Nanobody design against a fucolectin-4-like protein

The target is a fucolectin-4-like protein from Cyprinoidei, the carps and their relatives, and the sequence used may be just one domain of it. The binder is a 113-residue nanobody, numbered sequentially along its chain.

Target sequence: MLGSCTHTAGDNPWWRLALKEVHKVIRVSITNRGDCCAERIIGAQIRIGNSLANNGNSNELTAIFDFIQSGETKTFDFKPVKGRFVNIFLPGQGKYLTLCEVNVFAVKETPECSCVSN

Starting nanobody: DVQLQASGGGSVQAGGSLRLSCVASQNLDQFPLAGWYRQVPGSQRERVALIVKGVTFYAGSVEGRFTISRDNAKNSIYLQMNNLKPEDSAVYYCRAYDKKLYWGQGTQVTVSS

The site centres on the target's strand residues Leu61 to Phe65 and the loop residues Asp66 and Phe67 that follow, with Glu39, Ile42 and Gly43 nearby. Every structure and every effect on binding here is a computer prediction, not a measurement.

In the starting design, which is the first running best, the binder's Leu33, Tyr37, Arg47 and Leu50 surround target Asp66. Its CDR2 lies along target Ile42, Ala63 and Ile64, and its CDR3 reaches target Glu39, Ile42 and Phe67. All swaps are in the binder.

1. With tryptophan in place of Leu33 in CDR1, predicted affinity falls sharply. The leucine rests against target Asp66, whereas this candidate cannot be reliably placed on the target. A plausible reading is that an indole is too bulky for the crowded space around that aspartate.

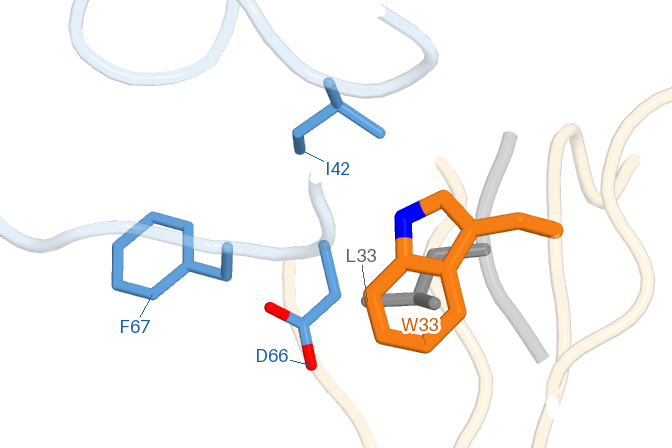
Tryptophan in place of Leu33 near target Ile42, Asp66 and Phe67, with the old side chain gray, the new one orange and target residues blue. These views use one predicted model apiece and draw its polar contacts as dashes; the description keeps to bonds found in a majority of the models.

2. This candidate has tyrosine in place of Phe57 in CDR2 and glutamate in place of Leu101 in CDR3, and it ranks far lower. The original residues cover target Ala63 and Ile64, and target Phe67, respectively. No dependable binding mode emerges. Both swaps add polarity at greasy contacts, but their effects cannot be separated.

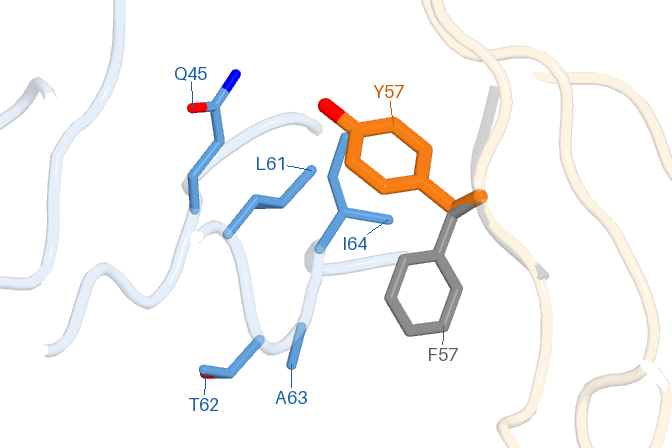
Tyrosine in place of Phe57, overlaid on the earlier pose, with target Gln45 and Leu61 to Ile64.

3. Proline in place of Val52 in CDR2, together with histidine in place of Leu101, is expected to reduce affinity greatly. The valine touches target Ile42 and Ile64 and the leucine touches target Phe67, but the new complex is too uncertain to read. Proline may distort CDR2, or histidine may be too polar.

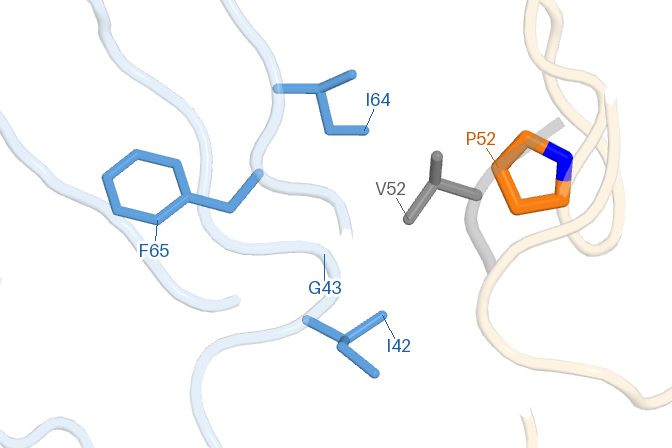
Proline in place of Val52, overlaid on the earlier pose, with target Ile42, Gly43, Ile64 and Phe65.

4. With asparagine in place of Lys53 and tryptophan in place of Phe57, both in CDR2, predicted affinity rises. Asn53 keeps the hydrogen bond to the backbone of target Ile42, gives up the packing there, and removes a positive charge near target Lys95. Trp57 covers target Ile64, though not Ala63, and binder Val52 gains contact with target Gly43. Less repulsion or the larger ring could be responsible. Both swaps carry forward in the new running best.

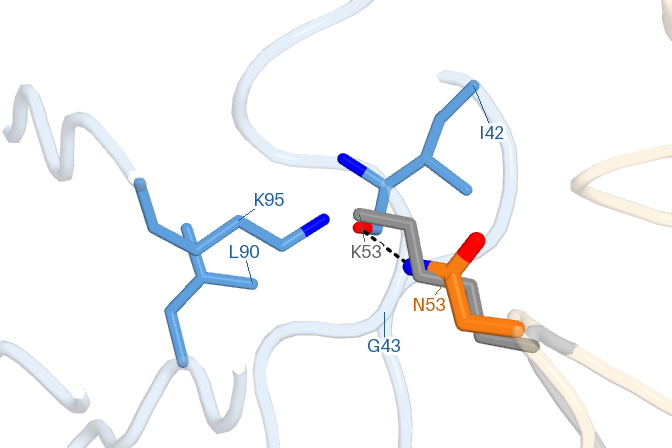
Asparagine in place of Lys53, with target Ile42, Gly43, Leu90 and Lys95.

5. Histidine in place of Trp57 plus aspartate in place of Leu101 is expected to give a much weaker binder. The old side chains meet target Ile64 and Phe67, while the candidate has no trustworthy docked position. Making both hydrophobic contacts polar at once is a likely cause.

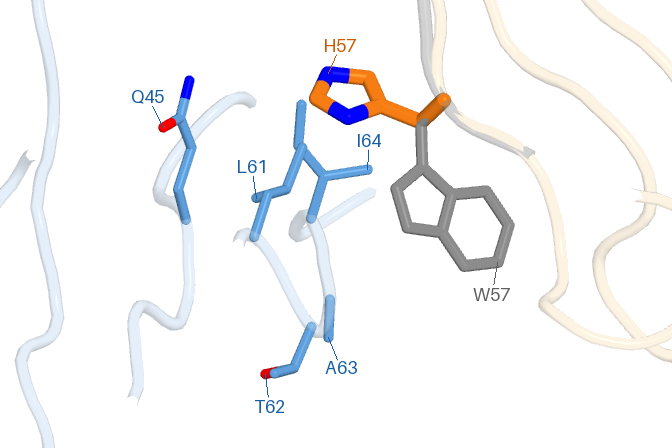
Histidine in place of Trp57, overlaid on the earlier pose, with target Gln45 and Leu61 to Ile64.

6. Serine in place of Gln30 in CDR1, paired with histidine in place of Trp57, ranks lower. Neither residue at position 30 engages the target consistently. His57 still reaches target Ile64, but binder Val55 loses its contact there. Poorer coverage of that isoleucine may be the cost, although the serine cannot be ruled out.

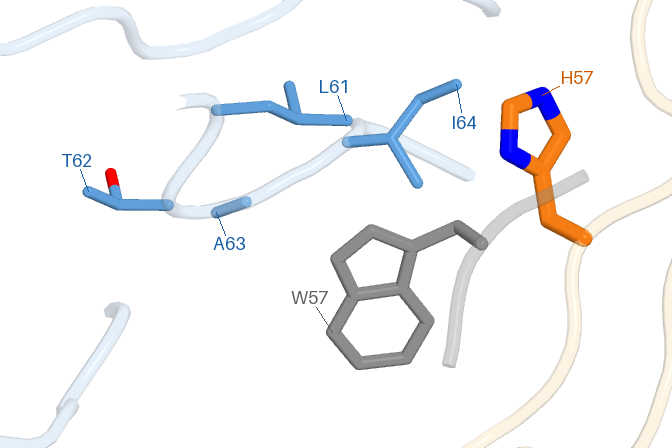
Histidine in place of Trp57, with target Leu61, Thr62, Ala63 and Ile64.

7. Predicted affinity falls with leucine in place of Pro32 in CDR1. The proline only grazes target Ile42. Leucine makes real contact with it, but binder Asn53 loses its hydrogen bond to that residue's backbone. The added bulk may disturb how the neighbouring loop sits.

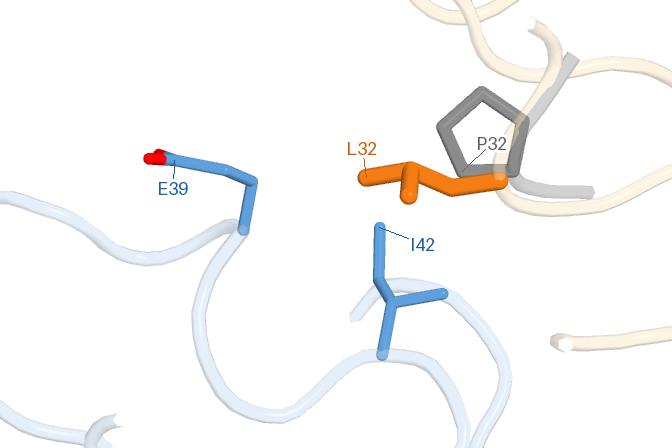
Leucine in place of Pro32, with target Glu39 and Ile42.

8. Combining leucine in place of Pro32 with methionine in place of Leu33 leaves predicted affinity about level. Leu32 again meets target Ile42, and the binder's Asn53 hydrogen bond again disappears. Met33 keeps the contact with target Asp66 and extends to Ile42. Compared with candidate 7, the flexible methionine seems to offset the leucine's cost, but the running best is unchanged.

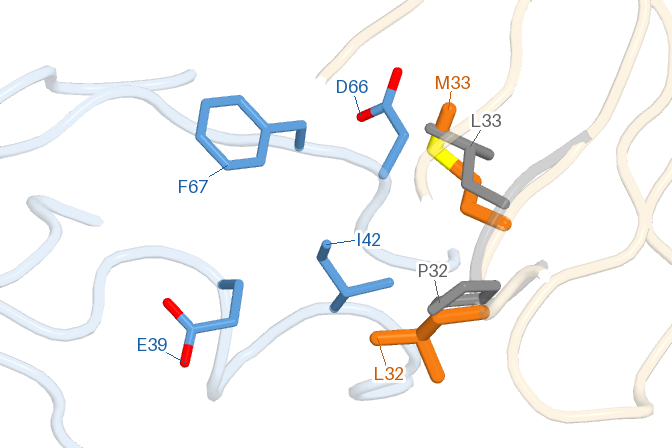
Leucine in place of Pro32 and methionine in place of Leu33, with target Glu39, Ile42, Asp66 and Phe67.

9. A candidate with leucine in place of Val55 in CDR2 and aspartate in place of Leu101 ranks far lower. The valine lies against target Ile64 and the original leucine against target Phe67. The new complex is unresolved, so extra length at 55, charge at 101, or both could be responsible.

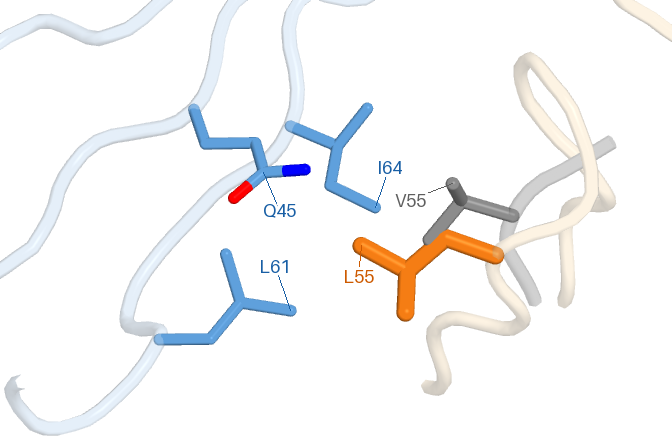
Leucine in place of Val55, with target Gln45, Leu61 and Ile64.

10. Glutamine in place of Asn53, with histidine in place of Tyr97 in CDR3, is expected to reduce affinity severely. Asn53 hydrogen-bonds to the backbone of target Ile42, and Tyr97 spans target Glu39, Ile42 and Phe67. No credible arrangement is predicted afterwards. The smaller ring may cover that patch poorly, but this pair does not isolate it.

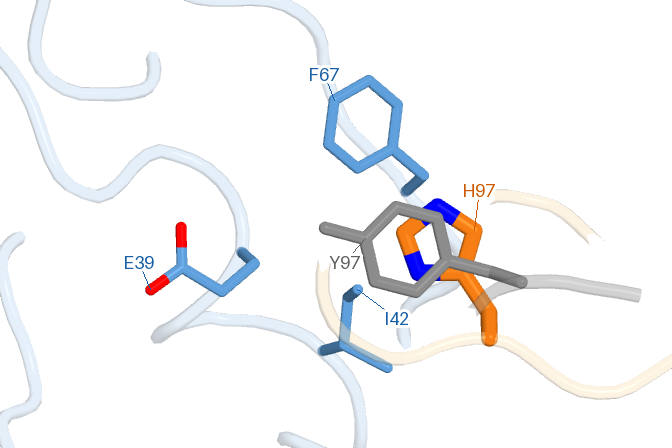
Histidine in place of Tyr97, with target Glu39, Ile42 and Phe67.

11. On its own, aspartate in place of Leu101 is expected to make a weaker binder. Leucine leans on target Phe67, while aspartate finds no lasting partner. A short, charged side chain presumably cannot replace that hydrophobic contact. The drop is smaller than in candidates 5 and 9, suggesting that their other swaps also hurt.

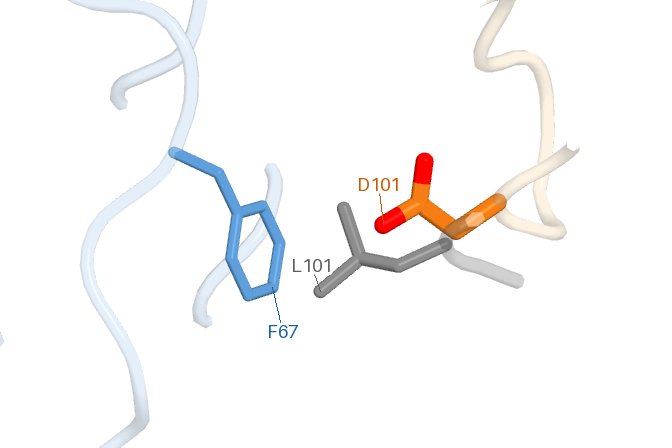
Aspartate in place of Leu101, with target Phe67.

12. Glycine in place of Pro32 is expected to enhance affinity. The proline's glancing contact with target Ile42 goes, and the interface shifts. Binder Leu50 now meets target Ile64, and binder Leu101 reaches target Ile42. Meanwhile, binder Val52 leaves Ile42, Asn53 loses its hydrogen bond, and Val55 loosens from Ile64. A smaller, more flexible residue may let the nanobody settle differently. Since the hydrogen bond is lost here too, its loss alone seems unlikely to explain candidate 7. Gly32 joins the running best.

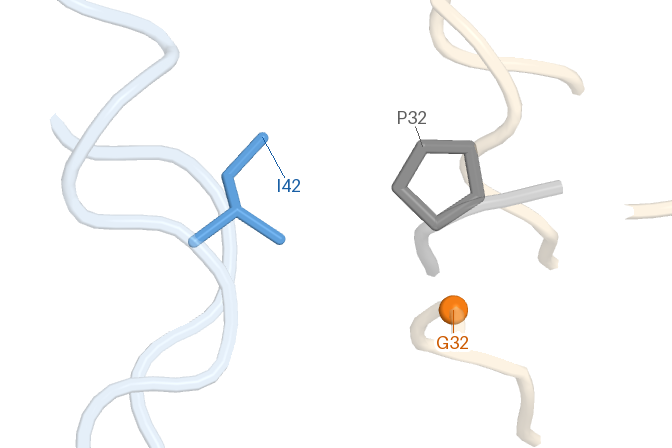
Glycine in place of Pro32, with target Ile42.

13. With arginine in place of Tyr97, predicted affinity falls steeply. The tyrosine sits against target Glu39 and Ile42, which arginine only brushes, forming no salt bridge to the glutamate. Binder Arg95 also loses its salt bridge to target Asp66, and a new contact between binder Arg47 and target Phe76 does not compensate. The patch appears to suit a broad ring better than a complementary charge.

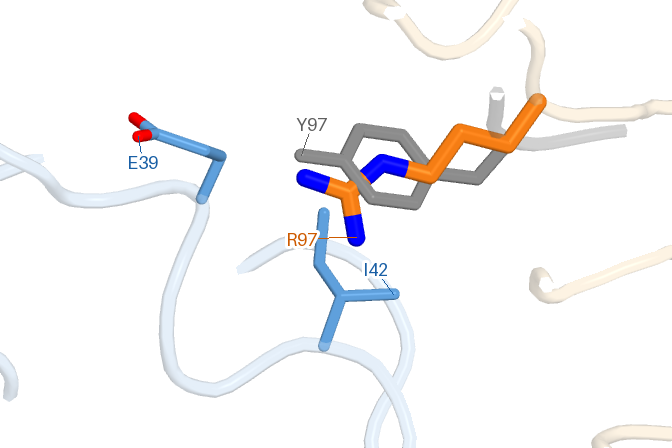
Arginine in place of Tyr97, with target Glu39 and Ile42.

14. Methionine in place of Leu33 alongside leucine in place of Val55 ranks far lower. Met33 touches target Ile42 and Asp66, as leucine does in the running best. Leu55, like the valine, only skims target Gln45, Arg47 and Ile64, and it loses a faint contact with Leu61. The binder's own Arg47 gains contact with target Asp66. These small changes do not explain so large a drop.

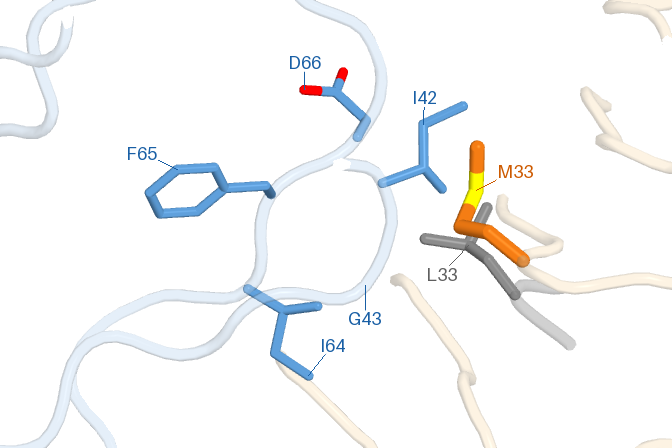
Methionine in place of Leu33, with target Ile42, Gly43, Ile64, Phe65 and Asp66.

15. Histidine in place of Trp57, now alone, is expected to give a far weaker binder. The tryptophan covers target Leu61, Ala63 and Ile64. Histidine keeps these neighbours and even adds a hydrogen bond to the backbone of target Thr62. The contacts therefore give no reason for the loss, but a small polar ring probably buries less hydrophobic surface.

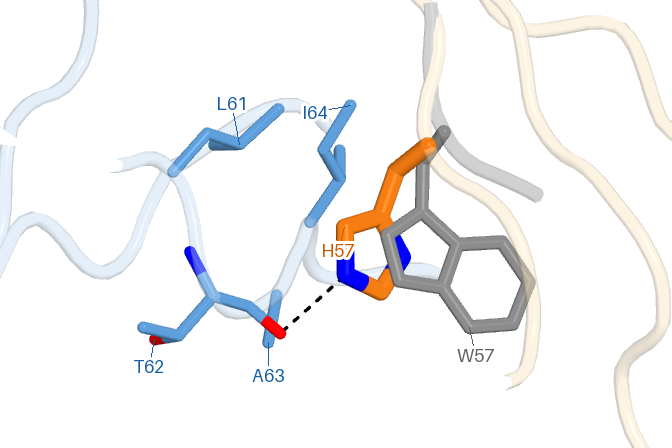
Histidine in place of Trp57, with target Leu61, Thr62, Ala63 and Ile64.

16. Predicted affinity falls a long way with leucine in place of Val55 and histidine in place of Trp57. Leu55 presses on target Gln45 and Ile64, which the valine only grazes. His57 bonds to the backbone of target Thr62 and touches Ala63 and Ile64, but misses Leu61. The extra leucine contacts evidently do not rescue the histidine.

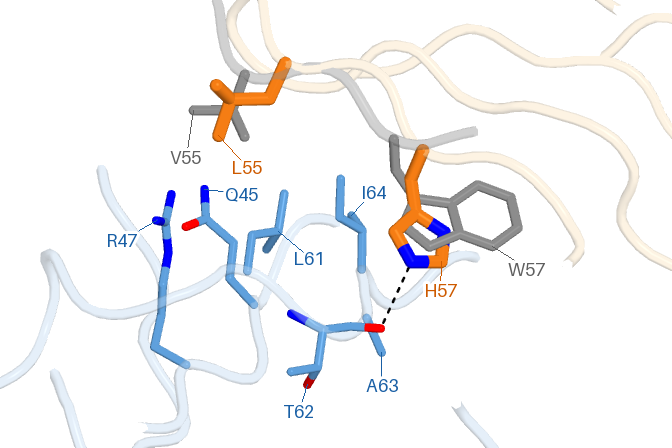
Leucine in place of Val55 and histidine in place of Trp57, with target Gln45, Arg47 and Leu61 to Ile64.

17. Leucine in place of Gly32 with aspartate in place of Leu101 ranks lower. Leu32 gains target Ile42, while Asp101 abandons both Ile42 and Phe67, and binder Leu50 leaves target Ile64. The binder also gains a salt bridge from its Arg47 to target Asp66, a contact from Val52 to target Ile42, and a hydrogen bond from Asn53 to the backbone of target Pro91. These additions fall short, consistent with the losses from the single swaps in candidates 7 and 11.

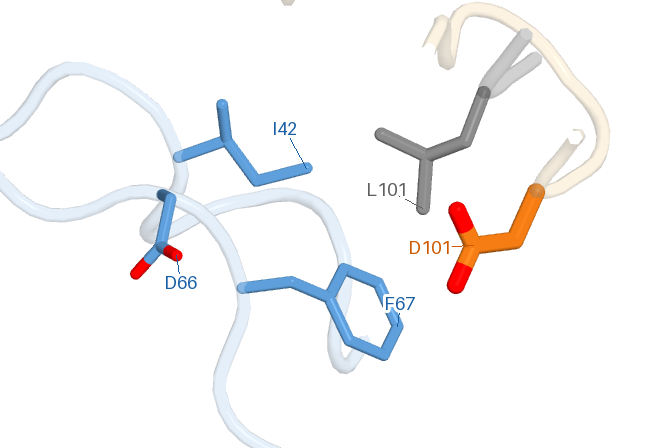
Aspartate in place of Leu101, with target Ile42, Asp66 and Phe67.

18. By itself, leucine in place of Val55 is expected to reduce affinity sharply. The valine makes only light contact with target Gln45, Arg47, Leu61 and Ile64, yet with leucine no convincing complex is predicted. A compact, beta-branched residue may help shape CDR2. This swap could also account for the drop in candidate 14.

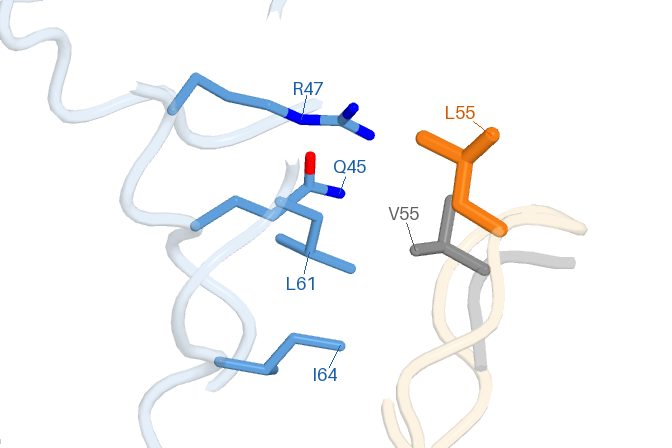
Leucine in place of Val55, with target Gln45, Arg47, Leu61 and Ile64.

19. With aspartate in place of Leu50 in CDR2 and phenylalanine in place of Tyr97, the candidate ranks far lower. Leu50 touches target Ile64 and Tyr97 touches target Glu39 and Ile42, but the new binding geometry is undetermined. A carboxylate against isoleucine and near target Asp66 looks unfavorable, though the missing tyrosine hydroxyl could also matter.

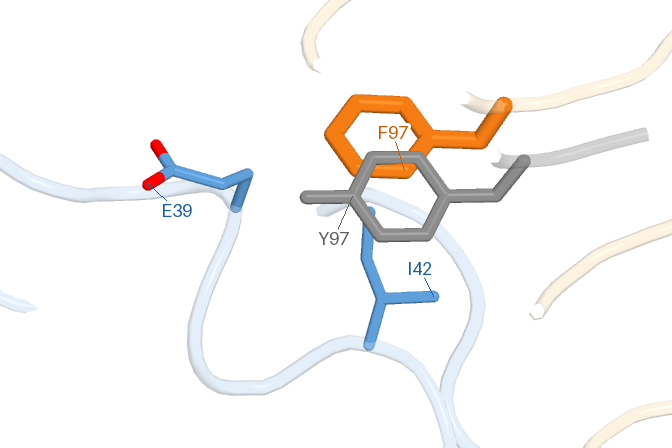
Phenylalanine in place of Tyr97, with target Glu39 and Ile42.

The best design overall is candidate 12, which carries glycine in place of Pro32, asparagine in place of Lys53 and tryptophan in place of Phe57. It ranks far higher than the start, and its predicted interface is moderately confident.

Final nanobody: DVQLQASGGGSVQAGGSLRLSCVASQNLDQFGLAGWYRQVPGSQRERVALIVNGVTWYAGSVEGRFTISRDNAKNSIYLQMNNLKPEDSAVYYCRAYDKKLYWGQGTQVTVSS

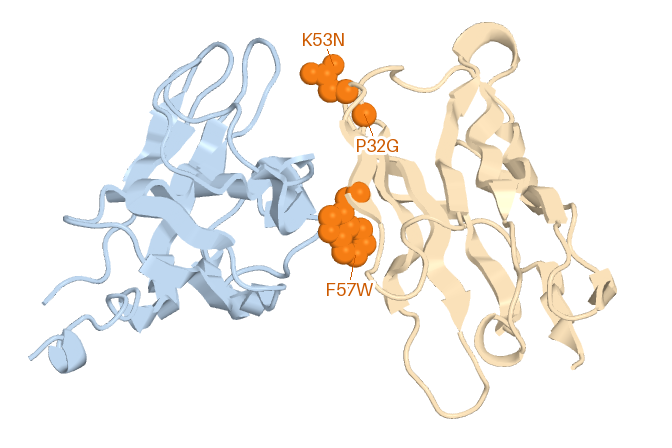
The whole final complex, with the target pale blue, the binder pale orange and the side chains that differ from the start as orange spheres.

The predictions favor a binder that covers the target's hydrophobic residues while giving its Asp66 polar partners. Position 57 does best with a large aromatic ring over target Leu61, Ala63 and Ile64. Leucines at 50 and 101 supply nonpolar contact with target Ile64 and with target Ile42 and Phe67, respectively. Tyr97 covers target Glu39 and Ile42, Leu33 meets target Ile42 and Asp66, and Val52 sits by target Gly43. Binder Tyr37 and Arg95 hold target Asp66 through a hydrogen bond and a salt bridge, and binder Arg47 bonds to the backbone of target Ile64, although none of these three is swapped here.

Around that core, the predictions favor glycine at 32 and compact valine at 55. Asparagine at 53 is supported only in combination with Trp57. They disfavor tryptophan at 33, leucine at 32 or 55, histidine at 57, arginine at 97 and aspartate at 101. Above all, they argue against trading hydrophobic coverage for charge or an extra hydrogen bond.